# Designing a nanobody against Activator of Hsp90 ATPase homolog 1-like protein

The target is Activator of Hsp90 ATPase homolog 1-like protein from Bacillales: MIYQLYFSVSGEYEKIDYWVPLMNYFLSQSDTIEIHCWNEEAVVVEETKSMLKGSFETITENNLTIFKGNKALNVVTHLLSNNVNIEGEIKWFSIFLSKNSTTIFHSEHWGMEFFAPNVNEKDIAFIKSVMPIETNFNQYK

The starting nanobody, numbered sequentially along its chain: DVQLQESGGGLVQAGGSLRLSCAASGSILSFFRMGWWRQAPGKEREFVARITRGGSTLLADSVKGRFTISIDSAENTLALQMNRLKPEDTAVYYCFAKRDRLYWGQGTQVTVSS

A model of the two together, with the target as the first chain:
Amino acid sequence: MIYQLYFSVSGEYEKIDYWVPLMNYFLSQSDTIEIHCWNEEAVVVEETKSMLKGSFETITENNLTIFKGNKALNVVTHLLSNNVNIEGEIKWFSIFLSKNSTTIFHSEHWGMEFFAPNVNEKDIAFIKSVMPIETNFNQYK
Amino acid sequence: DVQLQESGGGLVQAGGSLRLSCAASGSILSFFRMGWWRQAPGKEREFVARITRGGSTLLADSVKGRFTISIDSAENTLALQMNRLKPEDTAVYYCFAKRDRLYWGQGTQVTVSS
């Protein structure tokens, strides 16, 4: 059975130890990464641009800087190992993962809201195993 | 629409204190994070402090032990108490708040004379 799964943690939840295992699981299934940063987060925008070294297409739209490109080892390594800003939060407002132009997974709202449009019961069991008990899940067929 | 307005900046001698305030349009508790960044002339913007809606604080190493960040929900304000000020604390101080996106105030000048 395939489901659409939306899930979130409260903004008051401060631990983010779920984010790396969660992203690693879905990054392994993807071929394309899209990173969204608010322009008001200039430090994050410049740091991300520097890390990518021009390898991603960069677009500015609706007060967002959007980086889009093919999954590469250096980008995956950076996302999984250097993901916390100086304020103690996940750096990026949104990260969209896809394969063959099909959505795999969204991390949104600085890693507090998530969308998985095509998950089976094994995927859901994994997600629940890494997410805090306070996580709000909404599951649809 | 969110508006943030800083106050309390000014000129102070080294060793002195200032208290900055940030007033928000609407409830300050609607934000899950609030805090302060600063920018000195010719330098990049620098993180100062932030507080979560739940009261957990984080301060930059350069201000630990000297600055205190707090929320006064009754007054609907964010505060930054700055003690033992040094000339290197001279900067424009910006209030920020996070909810659906990141919001900034217009900034308030702090000048610390030696």

All structures here are computed, so every effect on binding is a prediction rather than a measurement.

## Step 1: S56R + R101L

Problem: What happens with arginine in the nanobody's CDR2 and leucine in its CDR3?

Solution: Computed binding goes down sharply. In the parent sequence, S56 hydrogen-bonds to target E14, while R101 rests on target W38 and forms a salt bridge with E40. Leucine cannot make that bridge, but the variant has no reliable pose and neither mutation is tested alone.

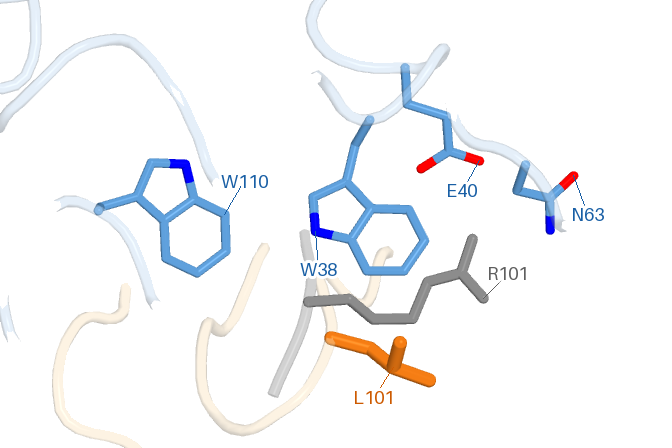
R101L near target W38 and E40, with the old side chain gray, the new one orange and target residues blue. In every panel, a dashed line is a polar contact in that particular model; the text goes by what most predictions agree on, which may be fewer bonds.

## Step 2: S56L

Problem: How does leucine compare with serine at CDR2 position 56?

Solution: Predicted affinity is higher. L56 trades the hydrogen bond for packing against target Y13 and E14, probably a good use of its larger, nonpolar surface. Nearby, the binder's T52 and G54 gain hydrogen bonds to target E12, while R53 loses its salt bridge there. S56L joins the parent sequence.

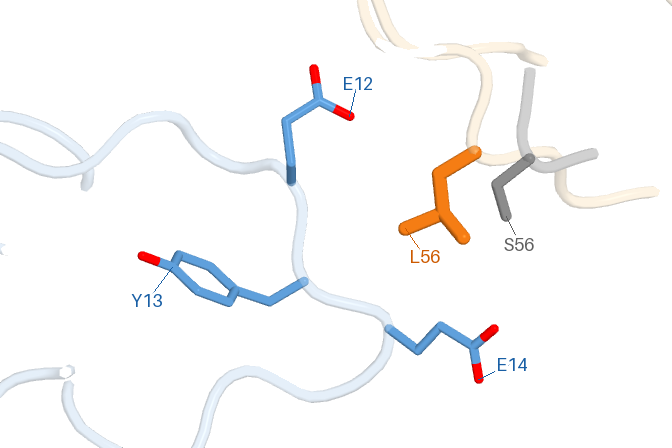
S56L beside target E12, Y13 and E14.

## Step 3: G54P

Problem: What does proline do in place of this CDR2 glycine?

Solution: It is predicted to impair binding severely. G54's backbone hydrogen bond to target E12 gives way to packing, and T52 loses its contacts with E12. Proline has no backbone NH and restricts the loop's shape, which may explain the cost.

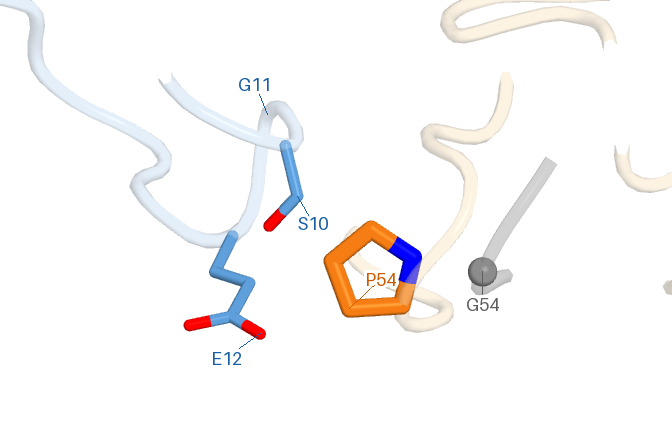
G54P near target S10, G11 and E12.

## Step 4: L58Y

Problem: How does an aromatic ring fare at CDR2 position 58?

Solution: L58Y comes out far behind in the prediction. Tyrosine lies against target E87 as leucine did, but the binder's F96 loses contact with E87, and K98 loses its salt bridge to target E41. The ring may crowd this area.

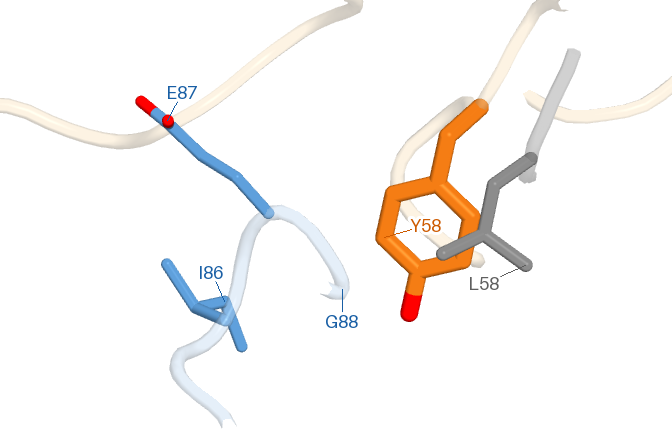
L58Y beside target I86, E87 and G88.

## Step 5: R33Y

Problem: What follows when tyrosine replaces this CDR1 arginine?

Solution: Predicted affinity is much lower. R33 hydrogen-bonds to the backbone of target G11 and forms a salt bridge with E89. Tyrosine lacks the charge for that pairing, a plausible cause, though the variant cannot be placed with confidence.

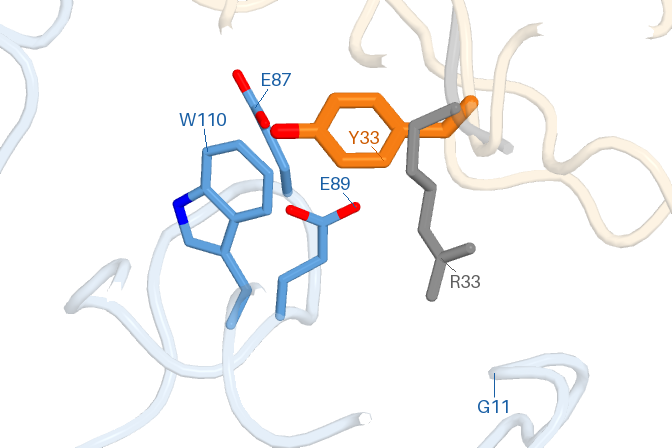
R33Y laid onto the parent's pose, near target G11, E89 and W110.

## Step 6: K98R

Problem: Does the choice of positive side chain matter at CDR3 position 98?

Solution: Computed binding is essentially unchanged. Arginine keeps lysine's salt bridges to target E41 and E87 and its packing on W110, but drops the bridge to E89. Either positive residue seems to suit this acidic patch, and the parent sequence retains lysine.

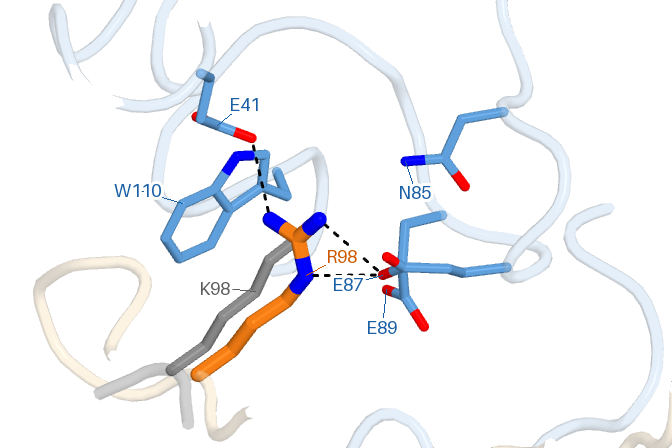
K98R among target E41, E87, E89 and W110.

## Step 7: L56A + D100L

Problem: What comes of alanine in CDR2 together with leucine in CDR3?

Solution: The pair falls far behind in the prediction. A56 still touches target E14 but no longer reaches Y13. D100's backbone hydrogen bond to target W38 disappears, and L100 only grazes target F93 and H109. The whole pose shifts, and either mutation could be responsible.

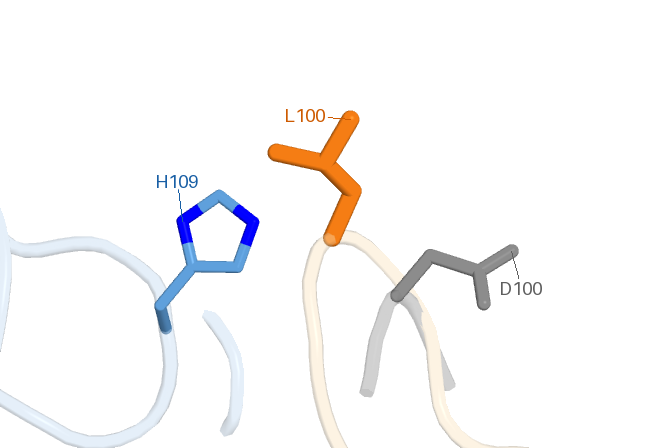
D100L near target H109.

## Step 8: G54L + R99I

Problem: How do nonpolar side chains fare at these CDR2 and CDR3 positions?

Solution: Computed binding goes down steeply. L54 keeps the backbone hydrogen bond to target E12 and adds packing. R99 only brushed target H109 and W110, whereas I99 makes a backbone hydrogen bond to H109. These contacts do not explain the drop.

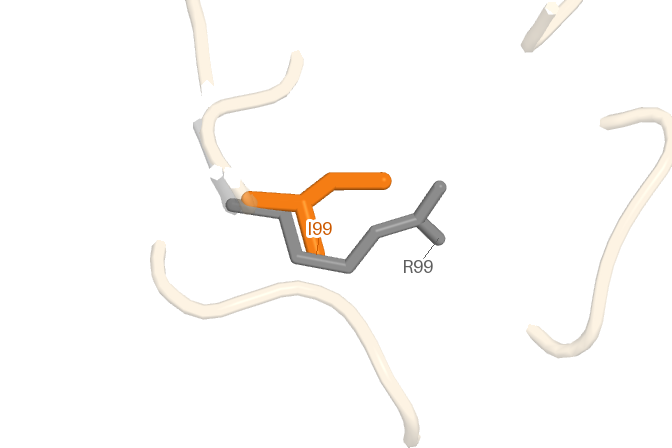
R99I, with no target residue close enough to draw.

## Step 9: G54A + L58F

Problem: What do alanine and phenylalanine do together in CDR2?

Solution: They are predicted to impair binding greatly. A54 touches target E12 but loses glycine's hydrogen bond. F58 stays against target E87, while the binder's F96 and K98 lose the same contacts as with L58Y. That repetition suggests crowding by the ring, though G54A may also contribute.

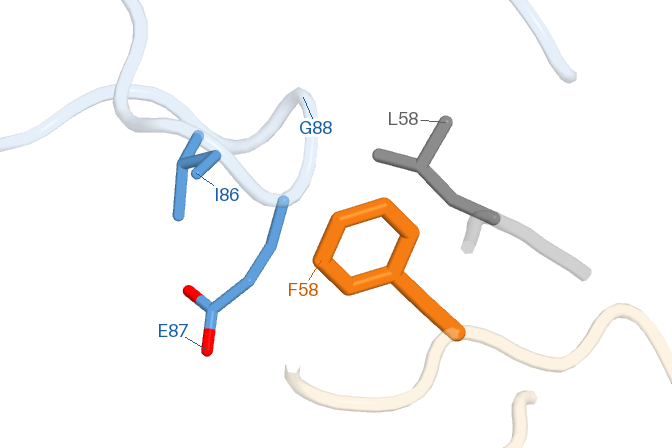
L58F beside target I86, E87 and G88.

## Step 10: R33N

Problem: How does a shorter, neutral polar residue compare at CDR1 position 33?

Solution: Predicted affinity is far lower. N33 hydrogen-bonds to target E89, but the salt bridge and the bond to G11 are gone. CDR2 also loses hydrogen bonds to target E12 and packing on Y13. Arginine's charge and reach probably both matter.

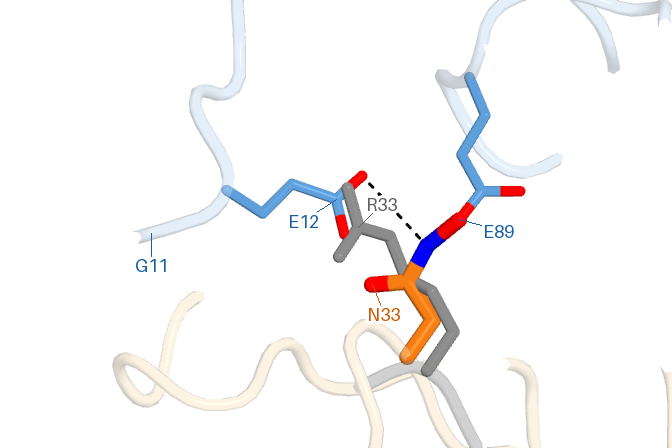
R33N near target G11, E12 and E89.

## Step 11: G54F + L56M

Problem: What is the effect of phenylalanine and methionine in CDR2?

Solution: Computed binding plunges. The mutations replace G54, which bonded to target E12, and L56, which lay against target Y13 and E14. No dependable pose emerges to separate their effects.

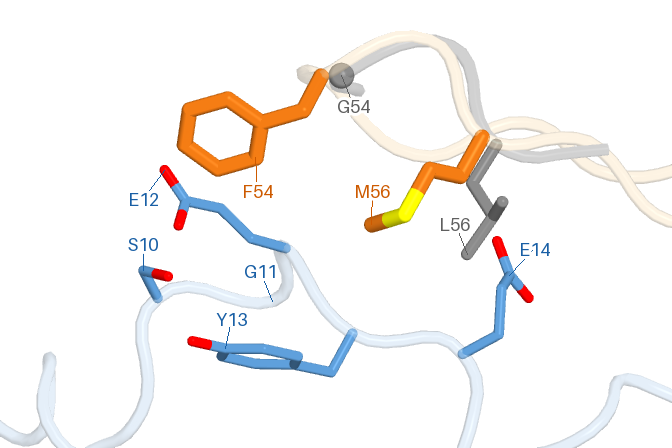
L56M and G54F near target G11, E12, Y13 and E14.

## Step 12: R33V + G55A

Problem: How does valine in CDR1 combine with alanine in CDR2?

Solution: This variant comes out well behind in the prediction, with an uncertain pose. Valine cannot reproduce R33's salt bridge to target E89, which fits the other replacements there. G55 made only glancing contact with target E12, and its role remains unresolved.

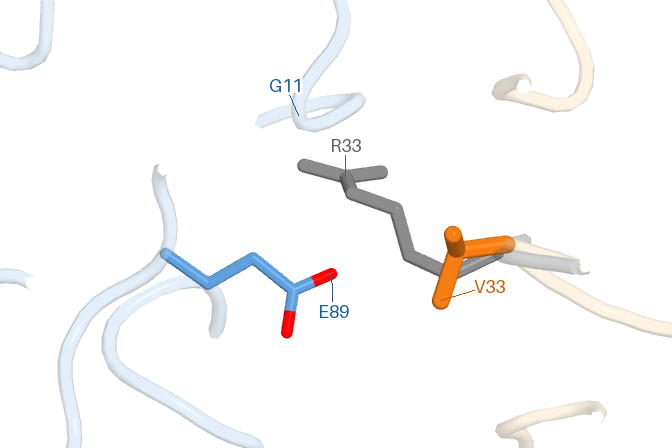
R33V laid onto the parent's pose, near target G11 and E89.

## Step 13: L56P

Problem: How does proline compare with leucine at CDR2 position 56?

Solution: Predicted affinity is much lower. P56 touches target E14 but not Y13. The binder's R33 and R50 gain salt bridges to E14, yet hydrogen bonds to target G11 and E12 are lost. Proline may distort the loop as well as shorten its reach.

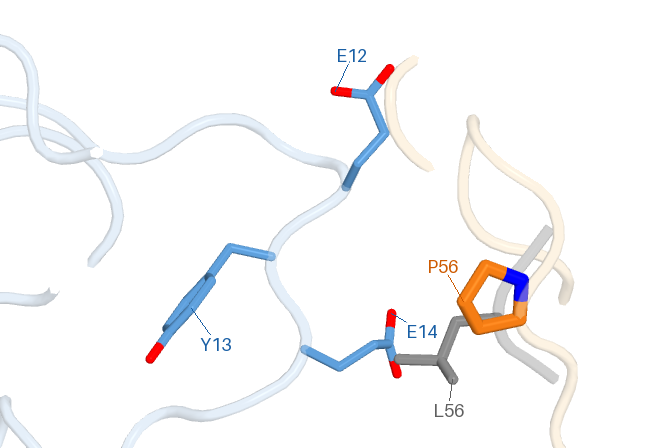
L56P beside target E12, Y13 and E14.

## Step 14: F96K

Problem: What happens when lysine replaces phenylalanine at the base of CDR3?

Solution: Computed binding goes up. F96 merely rested against target E87, whereas K96 forms a salt bridge with it, likely a better match for a carboxylate. The binder's L102 gains packing on target W110. K98 loses its bridge to target E41, so that contact appears dispensable. F96K is carried forward.

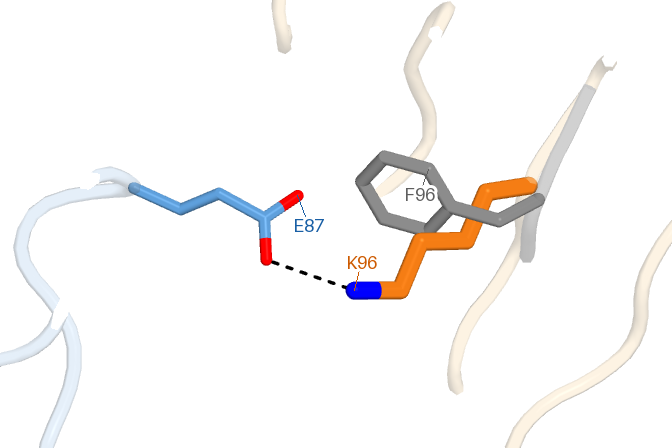
F96K beside target E87.

## Step 15: R53T + L102I

Problem: What do threonine in CDR2 and isoleucine in CDR3 do together?

Solution: They are predicted to improve binding. R53 scarcely met target E12, while T53 hydrogen-bonds to the backbone of target G11 and E12. I102 keeps leucine's packing on target E41 and W110 but leaves E40. The new hydrogen bonds could explain the gain, though neither mutation is isolated. Both enter the parent sequence.

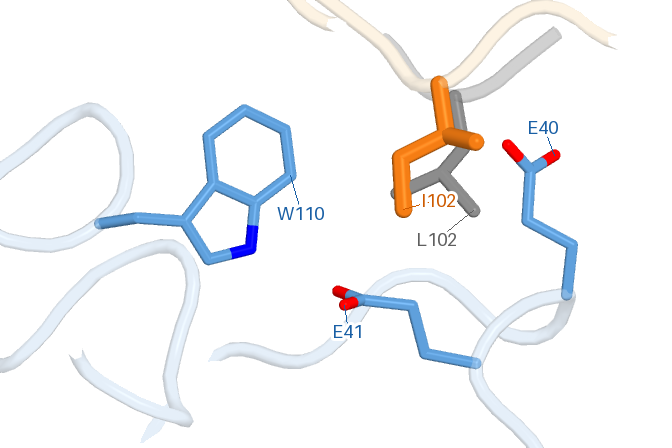
L102I near target E40, E41 and W110.

## Step 16: T52S

Problem: What difference does threonine's methyl group make at CDR2 position 52?

Solution: T52S comes out behind in the prediction. T52 hydrogen-bonds to the backbone of target E12 and lies against E14, whereas serine only skims G11 and E14. Neighboring T53 loses its bonds to target G11, despite new contacts elsewhere. The methyl probably helps seat the loop.

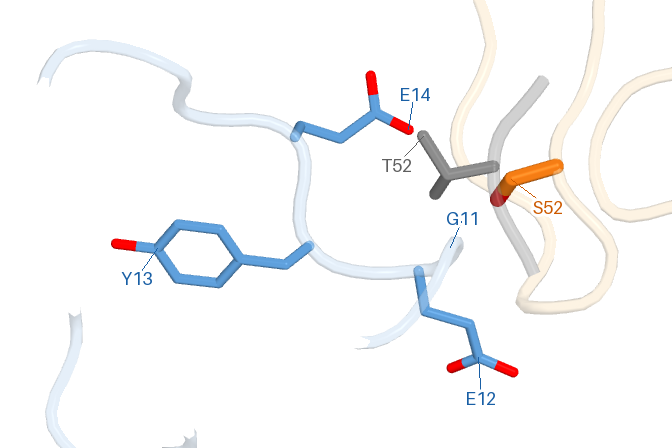
T52S near target G11, E12, Y13 and E14.

## Step 17: K98F

Problem: How does an aromatic residue fare at CDR3 position 98?

Solution: Computed binding goes down sharply, and no trustworthy pose is found. K98 pairs with target E89 and lies against W110. Since arginine was tolerated earlier, the lost positive charge is a likely cause.

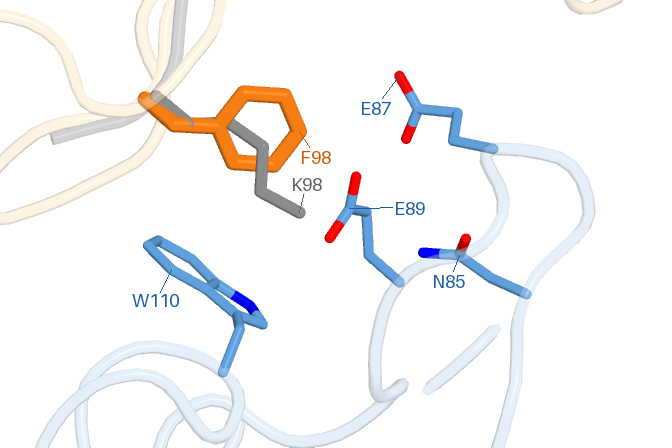
K98F near target E87, E89 and W110.

## What this target wants from a binder

The best design carries R53T + S56L + F96K + L102I. It comes out far ahead of the start in the prediction, with a confidently modeled interface.

Its sequence: DVQLQESGGGLVQAGGSLRLSCAASGSILSFFRMGWWRQAPGKEREFVARITTGGLTLLADSVKGRFTISIDSAENTLALQMNRLKPEDTAVYYCKAKRDRIYWGQGTQVTVSS

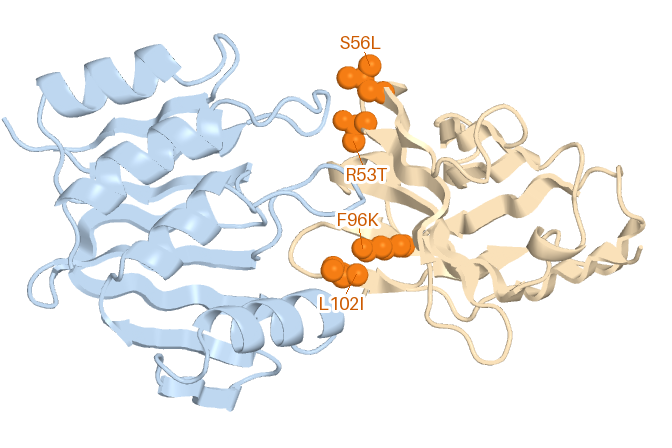
The final complex, with the target pale blue, the binder pale orange and side chains that differ from the start as orange spheres.

The predictions favor positive side chains facing the target's loop glutamates: arginine at binder position 33 for E89, lysine at 96 for E87, and lysine or arginine at 98. The binder's R50 and R101 also pair with target E14 and E40, though neither is tested alone.

Along the target's G11 to E14 loop, the models favor threonine at binder position 52 and, tentatively, 53 for hydrogen bonds to the target backbone, with leucine at 56 against Y13. Nonpolar contacts complete the interface: binder W37 and F47 meet target I86 and E87, L58 meets E87, and F32 and I102 meet W110.

The predictions argue against neutral residues at binder positions 33 and 98, aromatic rings at 58, serine at 52, and proline at 54 or 56. Glycine looks safest at 54, although only proline is tested there on its own.